Fitting an antibody to an acidic helix and its flanking loops

The site on UPF0125 protein F4219_06165, from a Gammaproteobacteria bacterium, poses a problem of mixed chemistry. One helix carries both glutamates and aliphatic side chains, while the neighbouring loops offer arginines and exposed backbone. A binder must cover the nonpolar surface while supplying partners for the polar groups it takes away from water. The structures and binding effects described here are computational predictions, with no experimental measurements behind them.

The target sequence is: MRVNVVYAVVGQAWEVDLECPTGTRVIEAVELALEENEFKEVELKGEETFAVWNEVVRRSHVLQDGDRLEILRDLVVSPMERRRMYAKLNKPDPD

The starting antibody Fv is: VH: QVQLVETGGGLVQPGGSLRLSCEASEITLSKFNMTWVRQAPGKGLEWVSLITTDGDTYLSDSLKGRFTVSRDNSKNTMNLEMNSLRAGDTAVYYCARQLNLENMPLTVWGQGTTVTVSS VL: AIQLTQSPSSLSASVGDRVTITCQATHDIEDNLNWYQQKPGKAPKLLIYDANNLYTGVPSRFSGSGFGTTFTFTISSLQPEDIATYFCHQNYKLPGIFGPGTKVEIK

Folding the sequences together gives this model.
């Protein structure tokens, strides 16, 4: 299945598309994403929050085909800030 | 396709020294917390050491003063220096990695390298 | 320091049998308990993390449960390729201690 993974901080984001097995969980997708060249500069700090389609999820959440997984650092992301963040990435907020 | 490979094992006399290395292709090891685990013949798994992404090191209490864990980012390796080796250090030594997140399991393991301490 | 015990230390079962292994911790570790499989002559392999989460690529016949101090690992229908030693592992506090292992054999 295909999953899009985004690592985002204020003002900057990295993005990668993954091909992963059906039943892959958030934390497993994070590990795979860190192996990709697009995430070469990405380093986890241990305090990241995970979201799928604008909803906070646990690290054990099972991903679905076509999901957009967001790894968010240093932010409590309000709905307004999420909309602004998607606008900077030129993508619609998945409400 | 990500593989961890341990090297540097061998036969050594008591009191001797060895340096083990863990390396990987296609990933940057410094982005992960890295662990050494050993297994004596016919025995269970024993945690040896951890080196974090920030470079902090932790060793098993029984091995402090004899073993040192380090990273060489230029070679993309994690290393274990073993000194004053004893018969009880005879084991297969595995490297393993985990994400730098709270309470993570060891998700990727190497195949191990064998250390034999014998006169 | 946190210690882990496993029971039984070994077992022998027939293909298709349900196999259950118990791990006990001396301290409350919440759900911070993992299960690894080690086949003879091979490196350990993660099967289950955070007590009950099946790792990617692991067959659905494997499962785990528990919270606090008592944890259970189950093989719902034992297969020939499941001959291995199974270890529990706590990652709640350093040092990340392993249980003594449970050897599973086919009868």
């Amino acid at each position: 299945m295909r999953v899009n993974v985004v690592y985002a901080v204020v003002g900057q984001a990295w993005e990668v598309d993954l091909e992963c097995p059906t039943g892959t969980r958030v934390i497993e997708a994070v590990e795979l994403a860190l192996e990709e060249n697009e995430f070469k500069e990405v380093e986890l700090k241990g305090e990241e929050t995970f979201a799928v389609w604008n909803e906070v999820v646990r690290r054990s959440h099972v991903l679905q085909d076509g999901d957009r997984l967001e790894i968010l650092r240093d932010l409590v992301v309000s709905p307004m800030e999420r909309r602004r963040m998607y606008a900077k990435l030129n993508k619609p907020d998945p409400d | 396709q990500v593989q961890l490979v341990e090297t540097g094992g061998g036969l050594v006399q008591p009191g001797g020294s060895l340096r083990l290395s863990c390396e990987a292709s296609e990933i940057t090891l410094s982005k992960f917390n890295m662990t050494w685990v050993r297994q004596a013949p016919g025995k269970g798994l024993e945690w040896v050491s951890l080196i974090t992404t920030d470079g902090d090191t932790y060793l098993s209490d029984s091995l402090k003063g004899r073993f040192t864990v380090s990273r060489d980012n230029s070679k993309n390796t994690m290393n274990l220096e073993m000194n004053s080796l004893r018969a009880g250090d005879t084991a297969v030594y595995y490297c393993a990695r985990q994400l730098n997140l709270e309470n993570m399991p060891l998700t990727v393991w190497g195949q191990g390298t064998t250390v034999t301490v014998s006169s | 320091a946190i210690q882990l015990t496993q029971s039984p230390s070994s077992l022998s079962a027939s293909v298709g049998d349900r196999v259950t292994i118990t791990c006990q911790a001396t301290h409350d570790i919440e759900d911070n308990l993992n299960w690894y499989q080690q086949k003879p002559g091979k490196a350990p392999k993660l099967l289950i993390y955070d007590a009950n989460n099946l790792y990617t690529g692991v067959p659905s016949r494997f499962s785990g449960s528990g919270f606090g101090t008592t944890f259970t690992f189950t093989i719902s229908s034992l297969q020939p390729e499941d001959i291995a030693t199974y270890f529990c592992h706590q990652n709640y506090k350093l040092p990340g201690i392993f249980g003594p292992g449970t050897k599973v054999e086919i009868k």

Binder residues are marked HC or LC for heavy or light chain, and unmarked residues belong to the target. Numbering runs sequentially along each chain.

At the outset, CDR-H3 spans the site. HC R97 forms salt bridges with E31 and E35, HC L99 and HC L101 lie against I27 and L44, and the backbone of HC E102 and HC N103 hydrogen-bonds to R59. CDR-H1 meets L34, while CDR-L2 and the adjacent framework meet R25 and E28. Each design is built on the running best, initially this Fv, and compared with it.

Per the model, HC R97→Q / HC L101→G probably lowers affinity greatly. No reliable pose emerges, so only the old contacts offer clues. Glutamine lacks the charge that pairs HC R97 with E31 and E35, and glycine has no side chain to cover I27, L44 and G46. Either loss could be responsible.

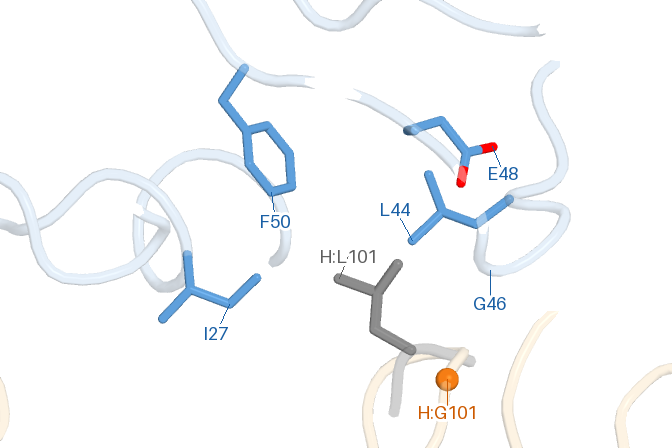
HC L101→G, overlaid on the earlier pose near I27, L44, G46 and F50, with the old side chain gray, the new residue orange and target residues blue. Each close-up shows one of several predicted models, with close polar atoms joined by dashes; some don't hold up in repeat predictions, and the text doesn't count them.

What the HC M104→L / LC N53→W variant does to predicted binding is reduce it sharply. Originally, HC M104 rests on I27 and LC N53, in CDR-L2, rests on R25. Branched leucine or bulky tryptophan may fit poorly, but the model cannot place this variant with confidence.

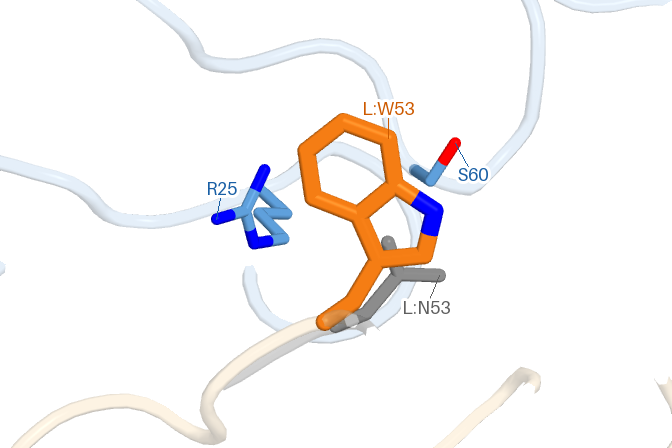
LC N53→W beside R25 and S60.

The bottom line on HC F32→V / HC N103→S is much poorer predicted binding. The pose is again uncertain. Valine may be too short to reach L34 as the CDR-H1 phenylalanine does. Serine could in principle keep the backbone bond from HC N103 to R59, though it might alter the loop's shape.

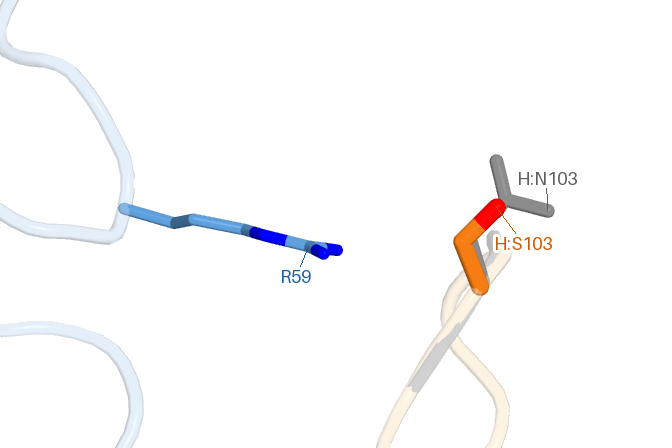
HC N103→S near R59, with the variant overlaid on the earlier pose.

If the binder is given HC E102→Y / HC N103→Y, it is predicted to bind far worse. These CDR-H3 positions keep their backbone bonds to R59, and the rings add contacts with G46, K91 and P92. LC D31 also pairs with K91. The contacts do not explain the decline, although holding the target's C-terminal stretch in place may carry a cost.

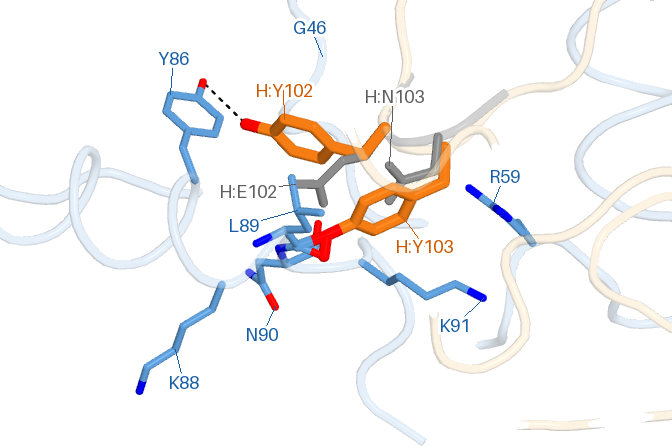
HC E102→Y / HC N103→Y near G46, R59 and K91, with the old binder overlaid on the new pose.

The model suggests that HC R97→K / LC Y49→V lowers affinity substantially. Lysine keeps the salt bridge to E31 but loses E35, perhaps because its compact amine cannot span the carboxylates as guanidinium does. In the framework, valine gives up the tyrosine's packing against R25 and I27 and its hydrogen bond to E28.

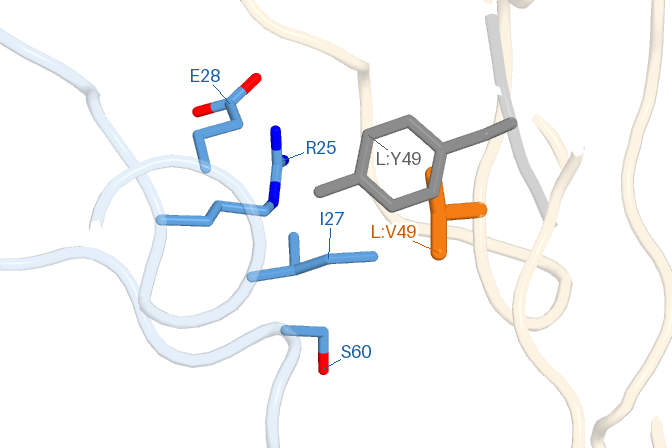
LC Y49→V among R25, I27, E28 and S60.

Relative to the running best, the HC R97→H / LC N53→D variant reduces predicted binding. Histidine, shorter and mostly neutral, only grazes E31 and forms no salt bridge. Aspartate leaves R25 to hydrogen-bond with S60 and pair with K91. These peripheral gains apparently fail to repay the lost charge pairing on the helix.

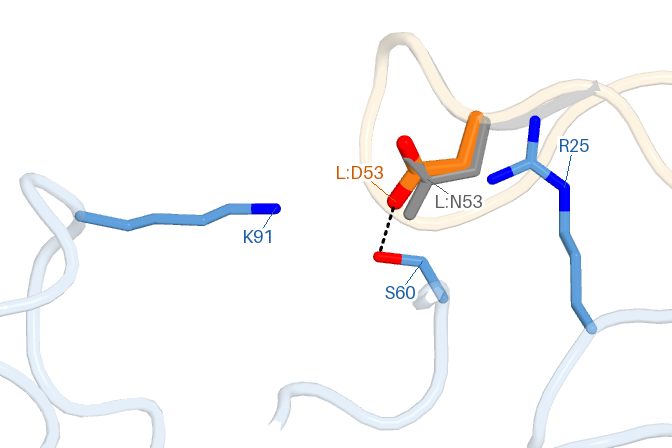
LC N53→D near R25, S60 and K91, with the old binder overlaid on the new pose.

For HC L101→N / LC N53→Y, the predicted result is much poorer binding. Asparagine touches F50 but gives up the leucine's contacts with I27, L44 and G46, and HC L99 also slips off I27. The tyrosine keeps R25 and adds S60. A polar amide is plausibly a poor cover for this aliphatic patch.

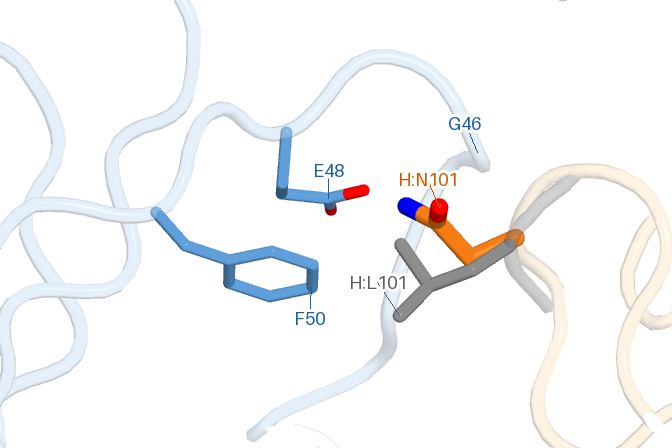
HC L101→N near G46, E48 and F50, with the old binder overlaid on the new pose.

Given HC E102→P / LC Y55→K, the binder is expected to bind far better. Proline keeps the backbone bond to R59. Lysine, in CDR-L2, only brushes E28, surrendering the tyrosine's packing there and its hydrogen bond to E31. Nearby, LC T56 gains contact with P21 and a further hydrogen bond to E28, while HC N100 gains a backbone bond to G46. Removing an acid and adding a base may suit the glutamate-rich surface, and proline may steady the loop, but their contributions cannot be separated. Both mutations enter the running best.

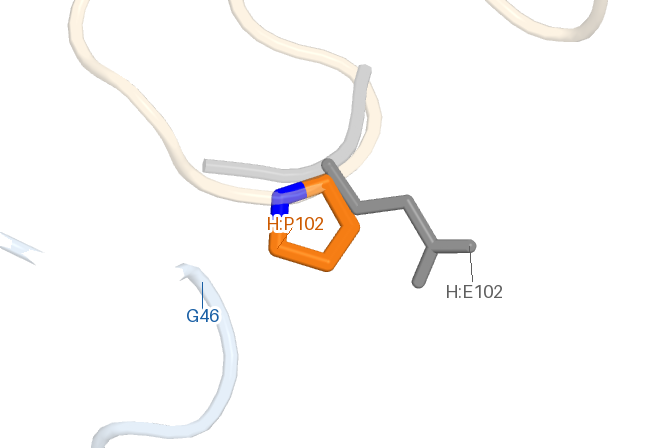
HC E102→P beside G46.

Per the model, HC P102→K / LC N32→H probably does not alter affinity appreciably. The backbone bond to R59 persists, and histidine in CDR-L1 sits as loosely against R59 as asparagine does. The bond from HC N100 to G46 disappears, suggesting that neither it nor proline's rigidity is indispensable. The running best keeps its proline and asparagine.

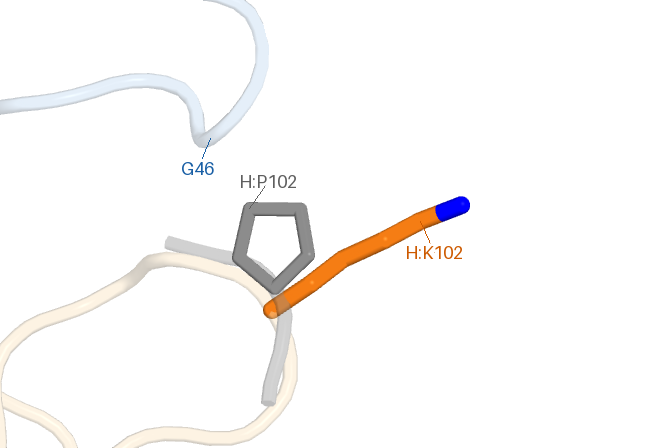
HC P102→K beside G46.

The effect of HC T53→V / HC P102→F on predicted binding is a steep reduction. In CDR-H2, a threonine that skims L44 becomes a valine lying against E43, while phenylalanine retains the backbone bond to R59. The contacts give no clear cause, though this echoes the earlier design with an aromatic ring at HC 102.

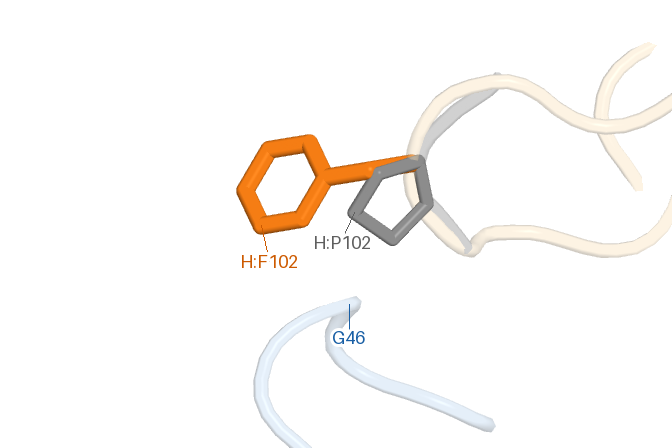
HC P102→F beside G46.

The bottom line on HC N100→I / LC N53→D is far weaker predicted binding. Isoleucine lies against L44 and K45, but the hydrogen bonds to the L44 and G46 backbone vanish, and HC L99 loses L44. Aspartate pairs with R25 and hydrogen-bonds to S60. The likely lesson is that exposed backbone needs a polar partner, which hydrocarbon cannot supply.

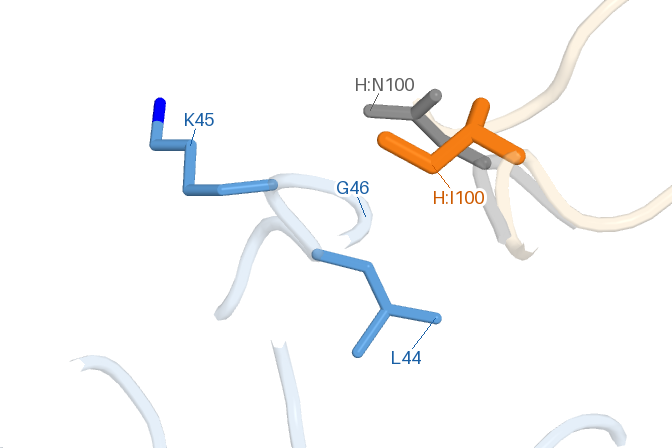
HC N100→I against L44, K45 and G46.

If the binder carries HC F32→I / HC L99→I, it is predicted to bind much worse. HC 32 loses its hold on L34, and HC I27 loses E35. Isoleucine at HC 99 keeps I27, E31 and L44 and even adds L34. Suspicion therefore falls on the missing ring, although the shifted branch point at HC 99 may also matter.

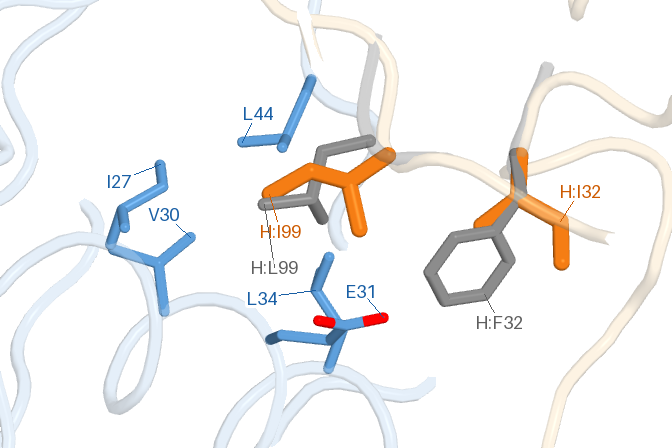
HC F32→I / HC L99→I near I27, E31, L34 and L44.

According to the model, HC L99→T / LC Y49→R probably lowers affinity by a wide margin. The small, polar threonine leaves I27 and makes only glancing contact with E31, L34 and L44. Arginine keeps I27 but abandons R25 and E28, and lies near the like-charged R59. It pairs with E31 while HC R97 and HC T107 lose their bonds there, so the new salt bridge seems merely to displace existing interactions.

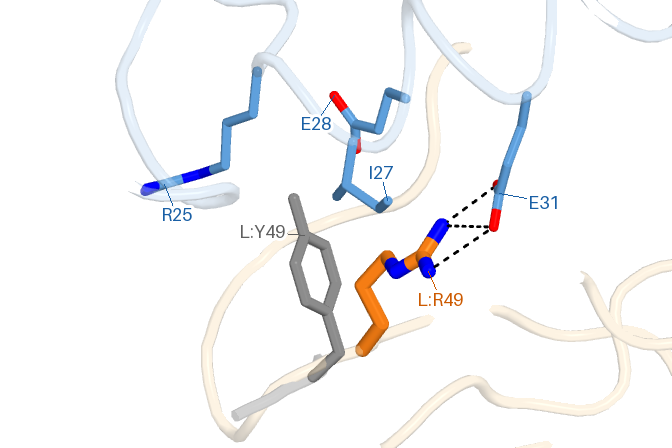
LC Y49→R among R25, I27, E28 and E31.

What HC T107→H / LC Y49→R does to predicted binding is weaken it greatly. Histidine preserves the CDR-H3 threonine's hydrogen bond and packing with E31, though HC R97 packs there no longer. Arginine now contacts only I27. The recurring loss of tyrosine's ring and its bond to E28 is a plausible cause.

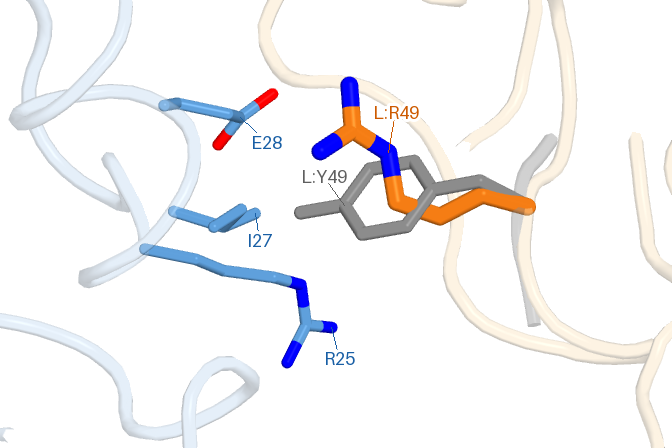
LC Y49→R among R25, I27 and E28.

For HC F32→T / HC L99→M, the prediction is much poorer binding. Threonine makes no lasting target contact, and HC K31 trades its bond to the L34 backbone for one to K40. Methionine keeps I27 and E31 but exchanges L44 for L34. As with isoleucine, reaching L34 from HC 99 does not appear to replace the phenylalanine.

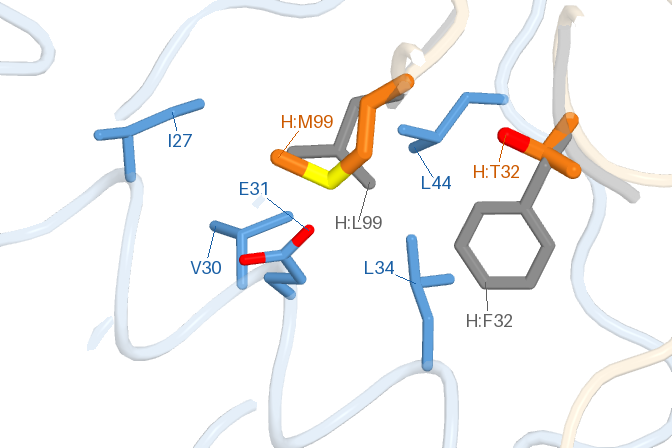
HC F32→T / HC L99→M near I27, E31, L34 and L44.

With HC P102→L / LC E30→D, the binder is predicted to bind worse. Leucine keeps the backbone bond to R59, and neither acid at LC 30, in CDR-L1, engages the target steadily. The unchanged contacts leave the result unexplained, but it fits the pattern of large hydrophobic residues faring poorly at HC 102.

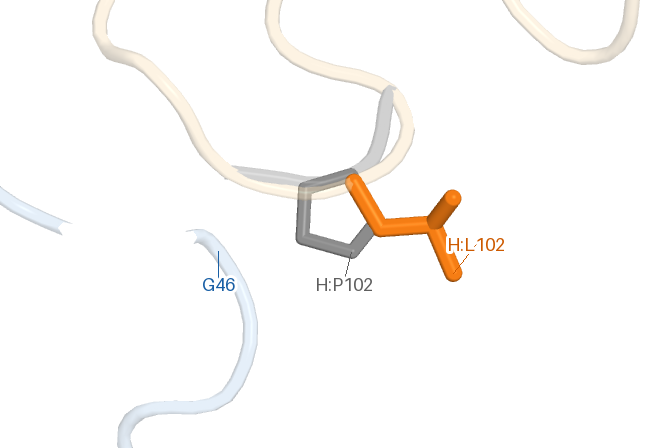
HC P102→L beside G46.

Per the model, HC N33→I / HC M104→A probably boosts affinity. HC 33, in CDR-H1, has no stable target contact before or after. Alanine gives up methionine's contact with I27 and just approaches R59. HC L101 shifts from G46 to F50, HC P102 settles against G46, and LC Y49 leaves R25. The mutations may let CDR-H3 seat more comfortably, though neither can be credited alone. Both are carried forward.

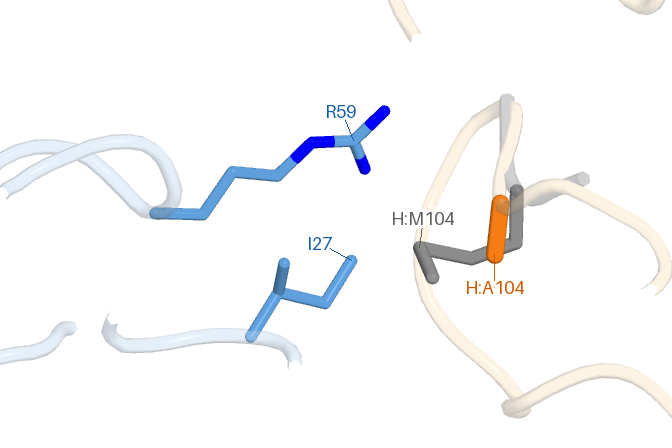
HC M104→A near I27 and R59.

The best design overall thus combines HC N33→I / HC E102→P / HC M104→A / LC Y55→K. It has a confidently modelled interface and is predicted to bind far better than the starting Fv.

Its sequence is: VH: QVQLVETGGGLVQPGGSLRLSCEASEITLSKFIMTWVRQAPGKGLEWVSLITTDGDTYLSDSLKGRFTVSRDNSKNTMNLEMNSLRAGDTAVYYCARQLNLPNAPLTVWGQGTTVTVSS VL: AIQLTQSPSSLSASVGDRVTITCQATHDIEDNLNWYQQKPGKAPKLLIYDANNLKTGVPSRFSGSGFGTTFTFTISSLQPEDIATYFCHQNYKLPGIFGPGTKVEIK

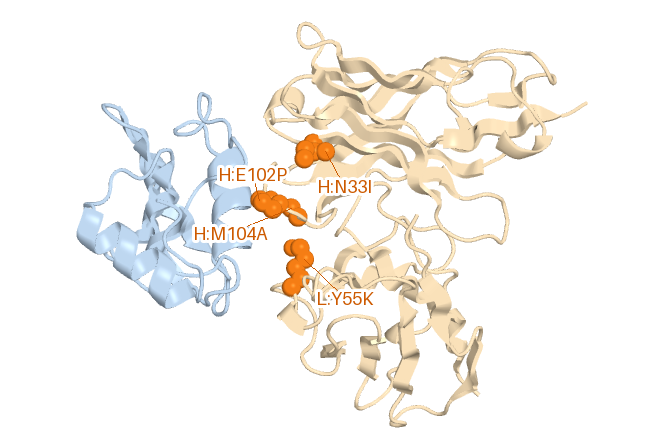
The final complex, with the target pale blue, the binder pale orange and side chains that differ from the start as orange spheres.

Because mutations come in pairs, the preferences of individual positions remain inferences. The predictions favor arginine at HC 97 to span E31 and E35, supported by a hydrogen-bonding residue such as threonine at HC 107. They favor leucines at HC 99 and HC 101 over I27 and L44, phenylalanine at HC 32 against L34, and tyrosine at LC 49 to cover I27 and bond to E28. Asparagine suits HC 100, where the L44 backbone needs a polar partner.

Around these anchors, the predictions favor proline or lysine at HC 102, where the backbone binds R59, and alanine at HC 104 alongside isoleucine at HC 33. Lysine at LC 55 accompanies the largest predicted gain. They disfavor large hydrophobic side chains at HC 102, polar replacements for the leucines, smaller residues at HC 32, and new salt bridges or peripheral contacts that come at the expense of the central ones.